# Sequence variants of a minibinder against plant acireductone dioxygenase

A binding site built largely from β-strands poses a double chemical problem: a partner must satisfy exposed backbone groups while fitting the mixed nonpolar and charged side chains beside them. Here the target was acireductone dioxygenase from green plants, and the partner a 74-residue minibinder. All structures and binding outcomes were computed predictions rather than measurements.

Target sequence: MTSYHSQPDALADVQLDAYYMDGLDEDQRLPHRHFVPWDTINVSPATLPEYDEKIKTFFEEHIHTDEEIRFVLEGSGYFDVRDLEDRWIRIHVKTGDMLVLPEGIYHRFTLDTSNHIKALRLFIGDPVWTPLNRPQETHPSREKYTSSFPIAV

Starting binder: SLYEYLMSRGEYYRELVIEIMEELVKEDPENESYRKYLSNLLSPDLEIQPSFPVNPDGGIIFYKFRFKKKGENQ

In silico complex, binder last:
């Protein structure tokens, strides 16, 4: 069962004029920074409604418009990400791991052979649930990601 | 330094997850996994192990934190 917890969000206040001001340095010192929206997702054939459809969706290469922040409560799985040479890197996450994927990075998710992961999902601001499937080369989030690296011209 | 920056971020996430785990324990007090995780996160022996592979020309691809007690295998 997935539950969503919404609370007063200090990051939403930062969004007014200071998009770059949602940086962790300033927000880490404020007491209200502890009110970050979150939920849990329990991924297995027995626990996730519409499992067969969702597993296929999770494995489609996509980006998000915010950082993807996951903390593994139970089980394990794979997050695949693209490096700058467009090669796949497979990240094995297990209980006690937190993974932070930048906004605009191409990625996908699949289970390992244990066939189960339960994770916290942390959100910056209001959650955006819809993934943006590749190609997204002109999307602002993608351009933000690619512009944050030294890129050979 | 980058390591010091990442450790600072790791401590921030530790505190945030503690708050969330306290809420999860309240909602499901019979969940032993939640209680165990909260206990681990509160332990003075907790270690935060960052991983941050970088592209050849710089820039972090992603970062991962492993939260485990000193000497404990996961």
């Amino acid at each position: 069962m997935t539950s969503y917890h919404s609370q007063p969000d200090a990051l939403a206040d930062v969004q007014l004029d200071a998009y770059y001001m949602d940086g962790l340095d300033e927000d880490q010192r404020l007491p209200h920074r502890h009110f970050v929206p979150w939920d849990t997702i329990n991924v297995s054939p027995a626990t996730l409604p519409e499992y067969d459809e969702k597993i296929k969706t999770f494995f489609e290469e996509h980006i998000h418009t915010d950082e993807e922040i996951r903390f593994v409560l139970e089980g394990s799985g794979y997050f695949d990400v693209r490096d700058l040479e467009d090669r796949w890197i497979r990240i094995h996450v297990k209980t006690g791991d937190m993974l932070v994927l930048p906004e605009g990075i191409y990625h996908r998710f699949t289970l390992d052979t244990s066939n189960h992961i339960k994770a916290l999902r942390l959100f910056i601001g209001d959650p955006v649930w819809t993934p943006l499937n590749r190609p997204q080369e002109t999307h602002p989030s993608r351009e933000k990601y690619t512009s944050s690296f030294p890129i050979a011209v | 330094s980058l390591y010091e920056y990442l450790m600072s971020r790791g401590e921030y996430y530790r505190e945030l997850v503690i708050e969330i785990m306290e809420e999860l324990v309240k909602e499901d007090p019979e969940n032993e996994s939640y209680r165990k995780y909260l206990s681990n996160l509160l332990s003075p022996d907790l270690e935060i192990q960052p991983s941050f592979p970088v592209n050849p020309d710089g820039g972090i691809i992603f970062y991962k934190f492993r939260f485990k007690k000193k000497g404990e295998n996961q």

The starting binder met the target through two helices, a loop and a strand. Each candidate was compared with its parent, the best design up to that point. Residues belong to the binder unless assigned to the target.

## Charged contacts and the loop

Candidate 1, R9K+R66G, replaced arginines that formed salt bridges with target E67 and D97, respectively. The pair was expected to weaken the complex. K9 and G66 only grazed those residues, so the lost bridges were a plausible cause, perhaps compounded by glycine's flexibility in a strand.

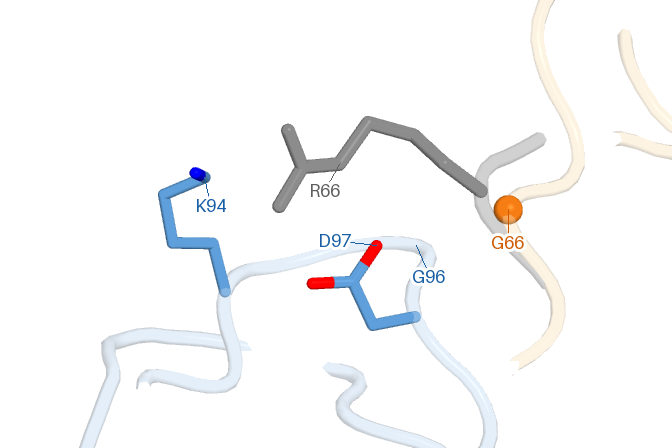
R66G near target K94, G96 and D97, with the old side chain gray, the new one orange and target residues blue. These views use one predicted model apiece and draw its polar contacts as dashes; only those that persist from model to model count as bonds in the text.

Candidate 2, D57I+I61V, altered the loop, where D57 brushed target P150 and I61 rested on target I89. In terms of binding, it was presumably inferior to the parent. Both new residues made only glancing contacts, and N55 lost its hydrogen bond to the backbone of target L84, suggesting a less securely seated loop.

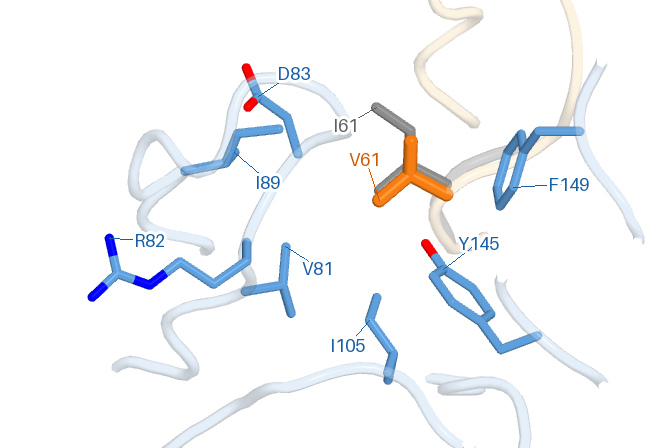
I61V among target V81, R82, D83, I89, I105, Y145 and F149.

## The helical face and the loop

Candidate 3, L16I+Y37I, changed a leucine lying against target V36 and a tyrosine against target L73 and T95. In their presence, predicted binding appeared enhanced, and this became the parent. I16 additionally reached target L122 and I37 reached target F71, while N31 and S33 gained hydrogen bonds to target E74 and the target L73 backbone. Removing the bulky ring may have let the second helix settle closer, although neither mutation was tested alone.

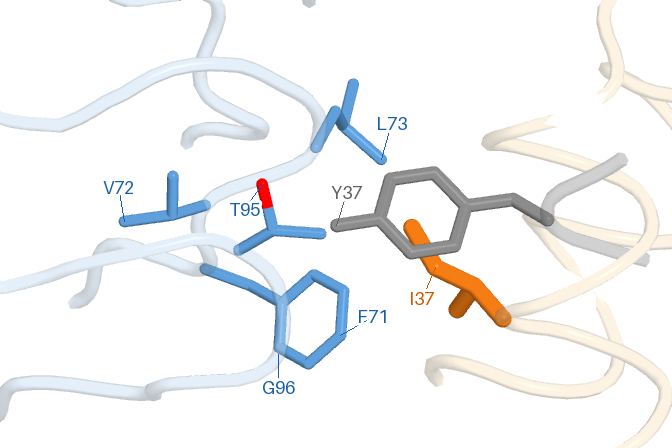
Y37I beside target F71, V72, L73, T95 and G96.

Candidate 4, L2V+I61V, replaced L2, which had no stable contact, and I61, now against target D83. With both included, the binder was predicted to track the parent closely. V2 met target V153, while V61 again made only light contacts. Either V2 offset a cost of V61, or D57I had been the greater liability in candidate 2.

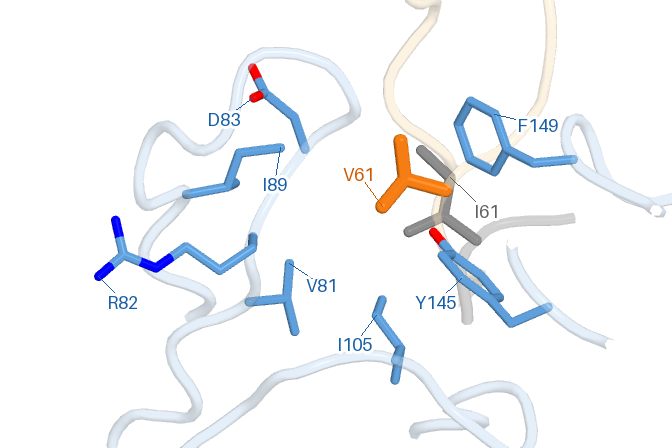
I61V with surrounding target residues, including V81, D83 and Y145.

Candidate 5, I37Y+G58L+I60M, changed the isoleucine contacting target F71, L73 and T95, plus two loop residues without steady partners. The model suggested that it may well bind less avidly. L58 reached target D83 and L84, and M60 skimmed target F149, but Y37 lost target F71 and the N31 and S33 hydrogen bonds disappeared. This reversal of candidate 3's gains supported isoleucine at position 37.

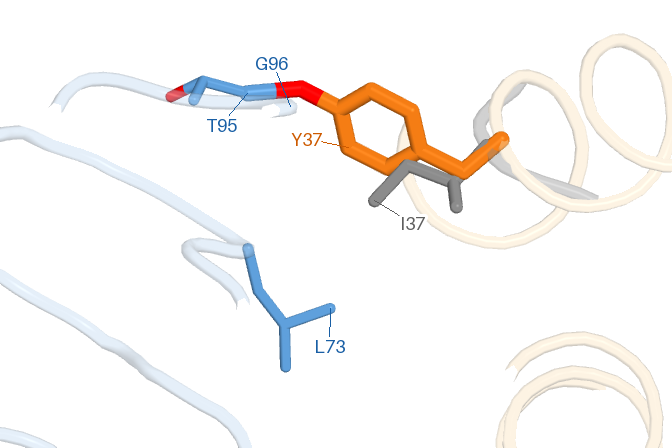
I37Y near target L73, T95 and G96, with the old binder overlaid on the new pose.

Candidate 6, M21Y+F62D, replaced a methionine touching target L73 and a phenylalanine nestled among target V81, I91, L99 and L101. The effect was a large drop in predicted affinity. Y21 still touched target L73, but D62 had no lasting contact and the binder shifted. A carboxylate is poorly suited to a hydrophobic patch, making F62D the likelier cause.

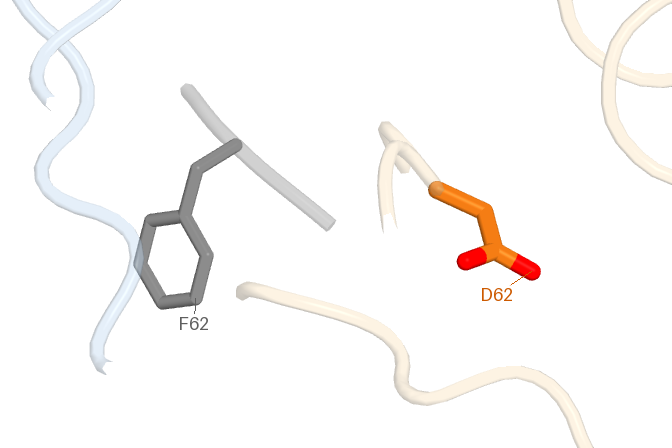
F62D, with the old binder overlaid on the new pose and no target residue near enough to draw.

Candidate 7 carried V17L+N55A+Y63Q. V17 had contacted target F71 and L120, N55 had hydrogen-bonded to target L84, and Y63 had lain against target V100. The set was expected to strengthen the complex and was carried forward. In a shifted pose, L17 spanned target F71 and M98, A55 met target L84 and F149, and Q63 kept the backbone hydrogen bond to target V100. Better nonpolar fit may have contributed, and strand pairing evidently did not need the tyrosine ring.

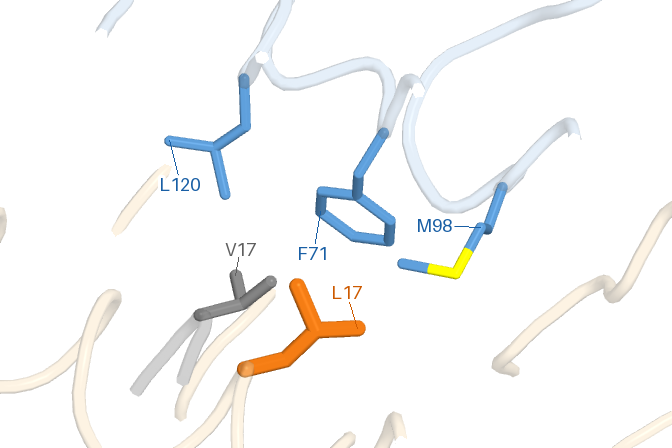
V17L beside target F71, M98 and L120.

Candidate 8, I20V+D57G, trimmed I20, which lay against target W38 and L120, and D57, against target P150 and I151. In modelled binding it was superior to the parent, which it replaced. V20 kept both partners, G57 retained only faint contacts, and I16 regained target L122, lost in the preceding candidate. Removing a charge from nonpolar surroundings may have helped, as may reduced crowding on the helix.

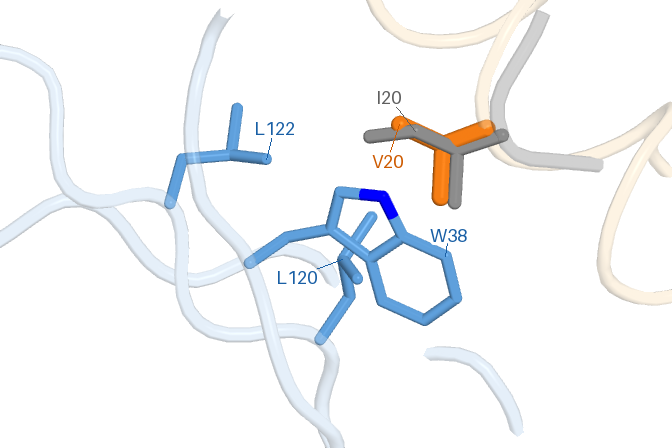
I20V beside target W38, L120 and L122.

## Helical contacts around target W38 and F71

Candidate 9, L24V+S33T, changed a leucine spanning target W38 and L73 and a serine hydrogen-bonded to the latter's backbone. Predicted binding appeared unaffected. V24 kept only target W38 and T33 lost the bond, but Y34 gained a hydrogen bond to target E74, possibly in compensation. The parent was retained.

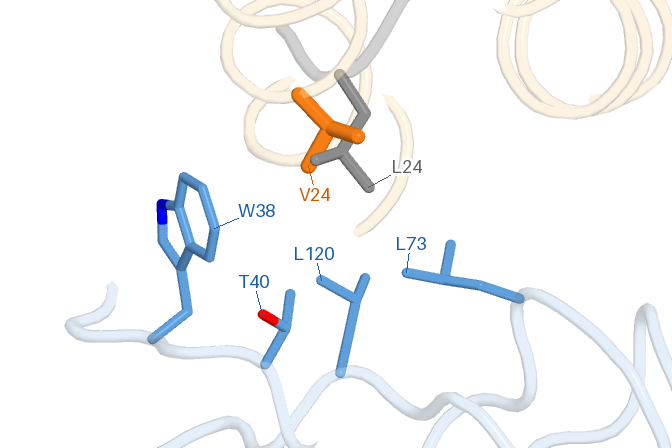
L24V near target W38, T40, L73 and L120.

Candidate 10, R9N+L17K, replaced R9, by then only grazing target E67, and L17, seated on target F71 and M98. With this pair included, the binder was predicted to underperform the parent by a wide margin. N9 had no steady partner, while K17 occupied the leucine's site. The cost of burying a charge among nonpolar groups probably dominated.

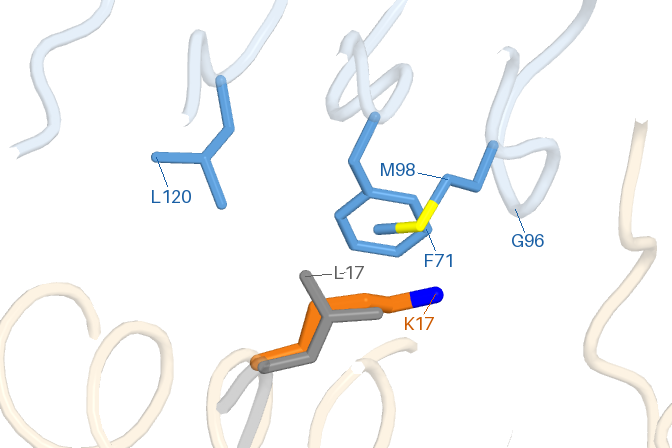
L17K beside target F71, G96, M98 and L120.

Candidate 11, Y12V+L17M+G59K, changed that same leucine and two lightly engaged residues, Y12 near target V36 and I124, and G59 near target F149 and P150. It was modelled as binding less avidly. V12 met target V14, M17 added target L120, and K59 bonded to the backbone of target Y145. However, I61 lost its own bond to that residue and A55 left target F149, so loop rearrangement may have outweighed the additions.

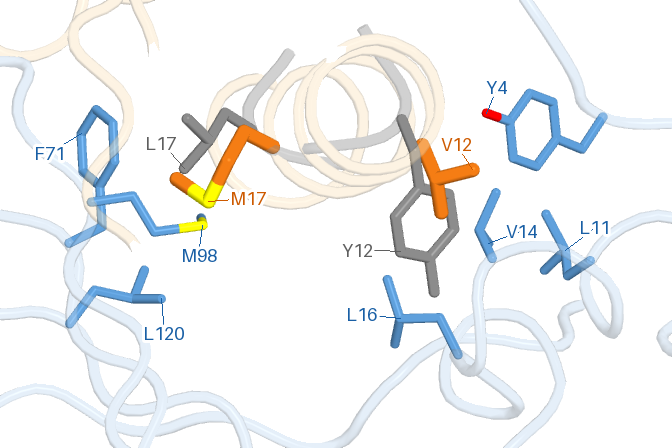
L17M and Y12V with nearby target residues, including V14, F71, M98 and L120.

Candidate 12 carried E23W+I37L+A55K. E23 had touched target W38, I37 target F71, L73 and T95, and A55 target L84 and F149. Together the mutations lowered predicted affinity. W23 and L37 kept the same partners, whereas K55 formed a salt bridge with target D83 but approached the like-charged target R87. That repulsion, and the renewed loss of I61's bond to target Y145, offered possible explanations.

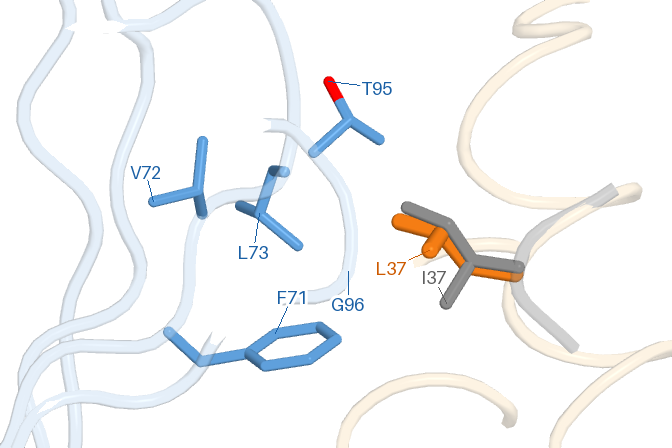
I37L beside target F71, V72, L73, T95 and G96.

## The paired strand

Candidate 13, L24N+R66Y, replaced the leucine on target W38 and L73 and the arginine bridging to target D97. A weaker complex was expected. Both new residues engaged only marginally, and F67 lost its contact with target F71 and its backbone bond to target G96. Reduced hydrophobic contact and fraying at the strand's end could each have contributed.

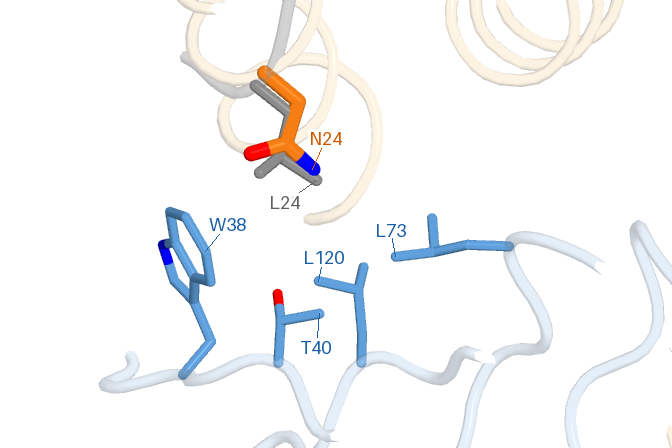
L24N near target W38, T40, L73 and L120.

Candidate 14 carried P56K+G59V+K64Y. P56 and G59 had skimmed the target's F149–I151 segment, while K64 had bonded to the backbone of target H92 and formed a salt bridge with target D97. Its computed binding was inferior to the parent's. K56 had no stable contact, V59 met target F149 and P150, and Y64 contacted target I91 and L99 and hydrogen-bonded to target D97. These gains perhaps could not repay the lost salt bridge and the broken bond between I61 and target Y145.

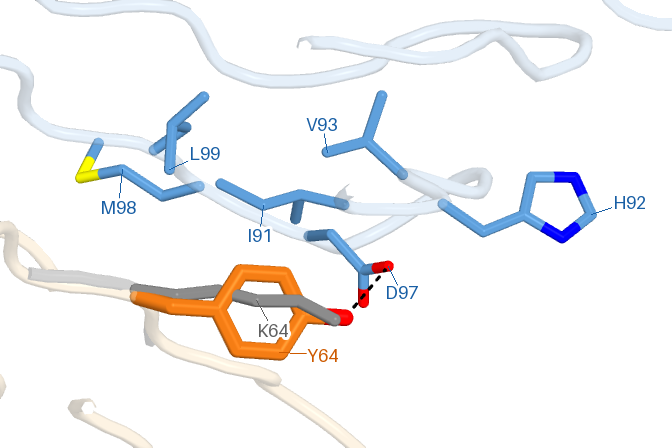
K64Y among target I91, H92, V93, D97, M98 and L99.

## Along the first helix

Candidate 15, L17W+A55F, enlarged the leucine on target F71 and M98 and the alanine on target L84 and F149. In their presence, predicted binding appeared diminished. W17 additionally reached target I69, L120 and L122, and F55 moved to target D83. The pose shifted, however, separating Y13 from target V100 and I16 from target V36 and L122. The larger rings seemed to gain contact at their neighbors' expense.

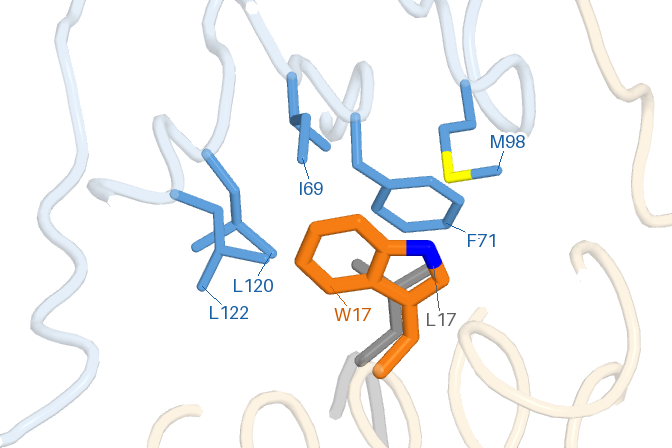
L17W among target I69, F71, M98, L120 and L122.

Candidate 16, Y12Q+E19I, changed Y12, which brushed target V36 and I124, and E19, which rested on target R33 and H34. With both included, predicted binding stayed close to that of the parent, which was kept. Q12 had no steady partner and I19 merely grazed target V14, suggesting that the original contacts contributed little.

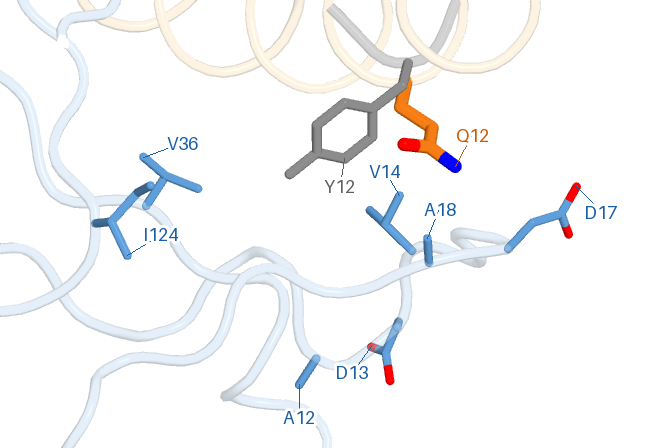
Y12Q with nearby target residues, including V14, V36 and I124.

Candidate 17, V20I+E22K+E32P, altered the valine on target W38 and L120 and two glutamates without stable contacts. By prediction, it may well bind just as before, and the parent was retained. I20 kept the same partners, K22 and P32 stayed unengaged, and I16 lost target L122. This tolerance of isoleucine hinted that D57G had mattered more in candidate 8, though no variant isolated it.

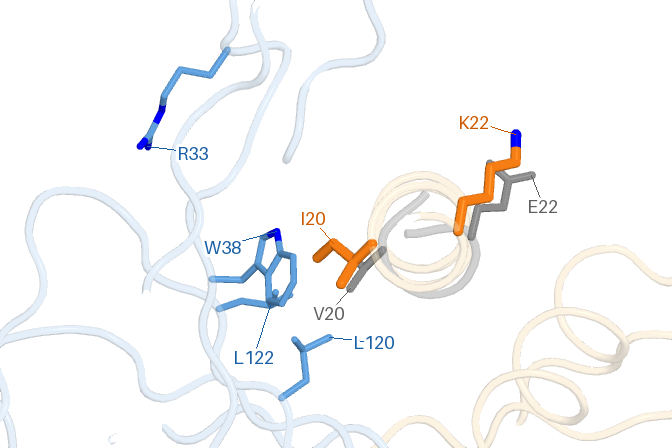
V20I and E22K near target R33, W38, L120 and L122.

## The whole interface

The best design was candidate 8, which carried L16I+V17L+I20V+Y37I+N55A+D57G+Y63Q relative to the start. It was predicted to bind far better than the starting binder, with a confidently modelled interface.

Final binder: SLYEYLMSRGEYYREILIEVMEELVKEDPENESYRKILSNLLSPDLEIQPSFPVAPGGGIIFQKFRFKKKGENQ

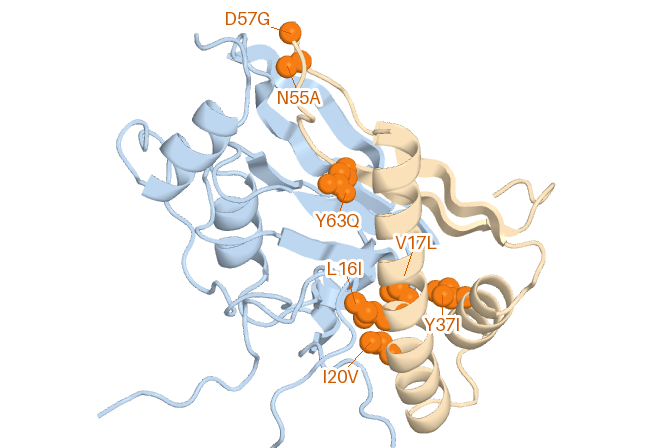
The final complex, with the target pale blue, the binder pale orange and side chains differing from the start as orange spheres.

Because mutations always came in groups, preferences at single positions remained inferences. On the helices, the predictions favored medium-sized aliphatic residues: isoleucine at 16 against target V36 and L122, leucine at 17 against target F71 and M98, and isoleucine at 37 against target F71, L73 and T95. Beside target W38, they accepted valine or isoleucine at 20 and leucine or valine at 24.

Elsewhere, they favored F62 in the hydrophobic patch around target I91 and L99, backbone pairing of residues 63, 65 and 67 with target V100, M98 and G96, and positive side chains at 64 and 66 beside target D97. Small residues suited loop positions 55, 57 and 59, while positions 12, 19, 22 and 32 appeared tolerant. The predictions argued most strongly against charge at 17 or 62, and also against large rings at 17 or 37, a polar residue at 24, and added bulk where the loop met the target's C-terminal segment.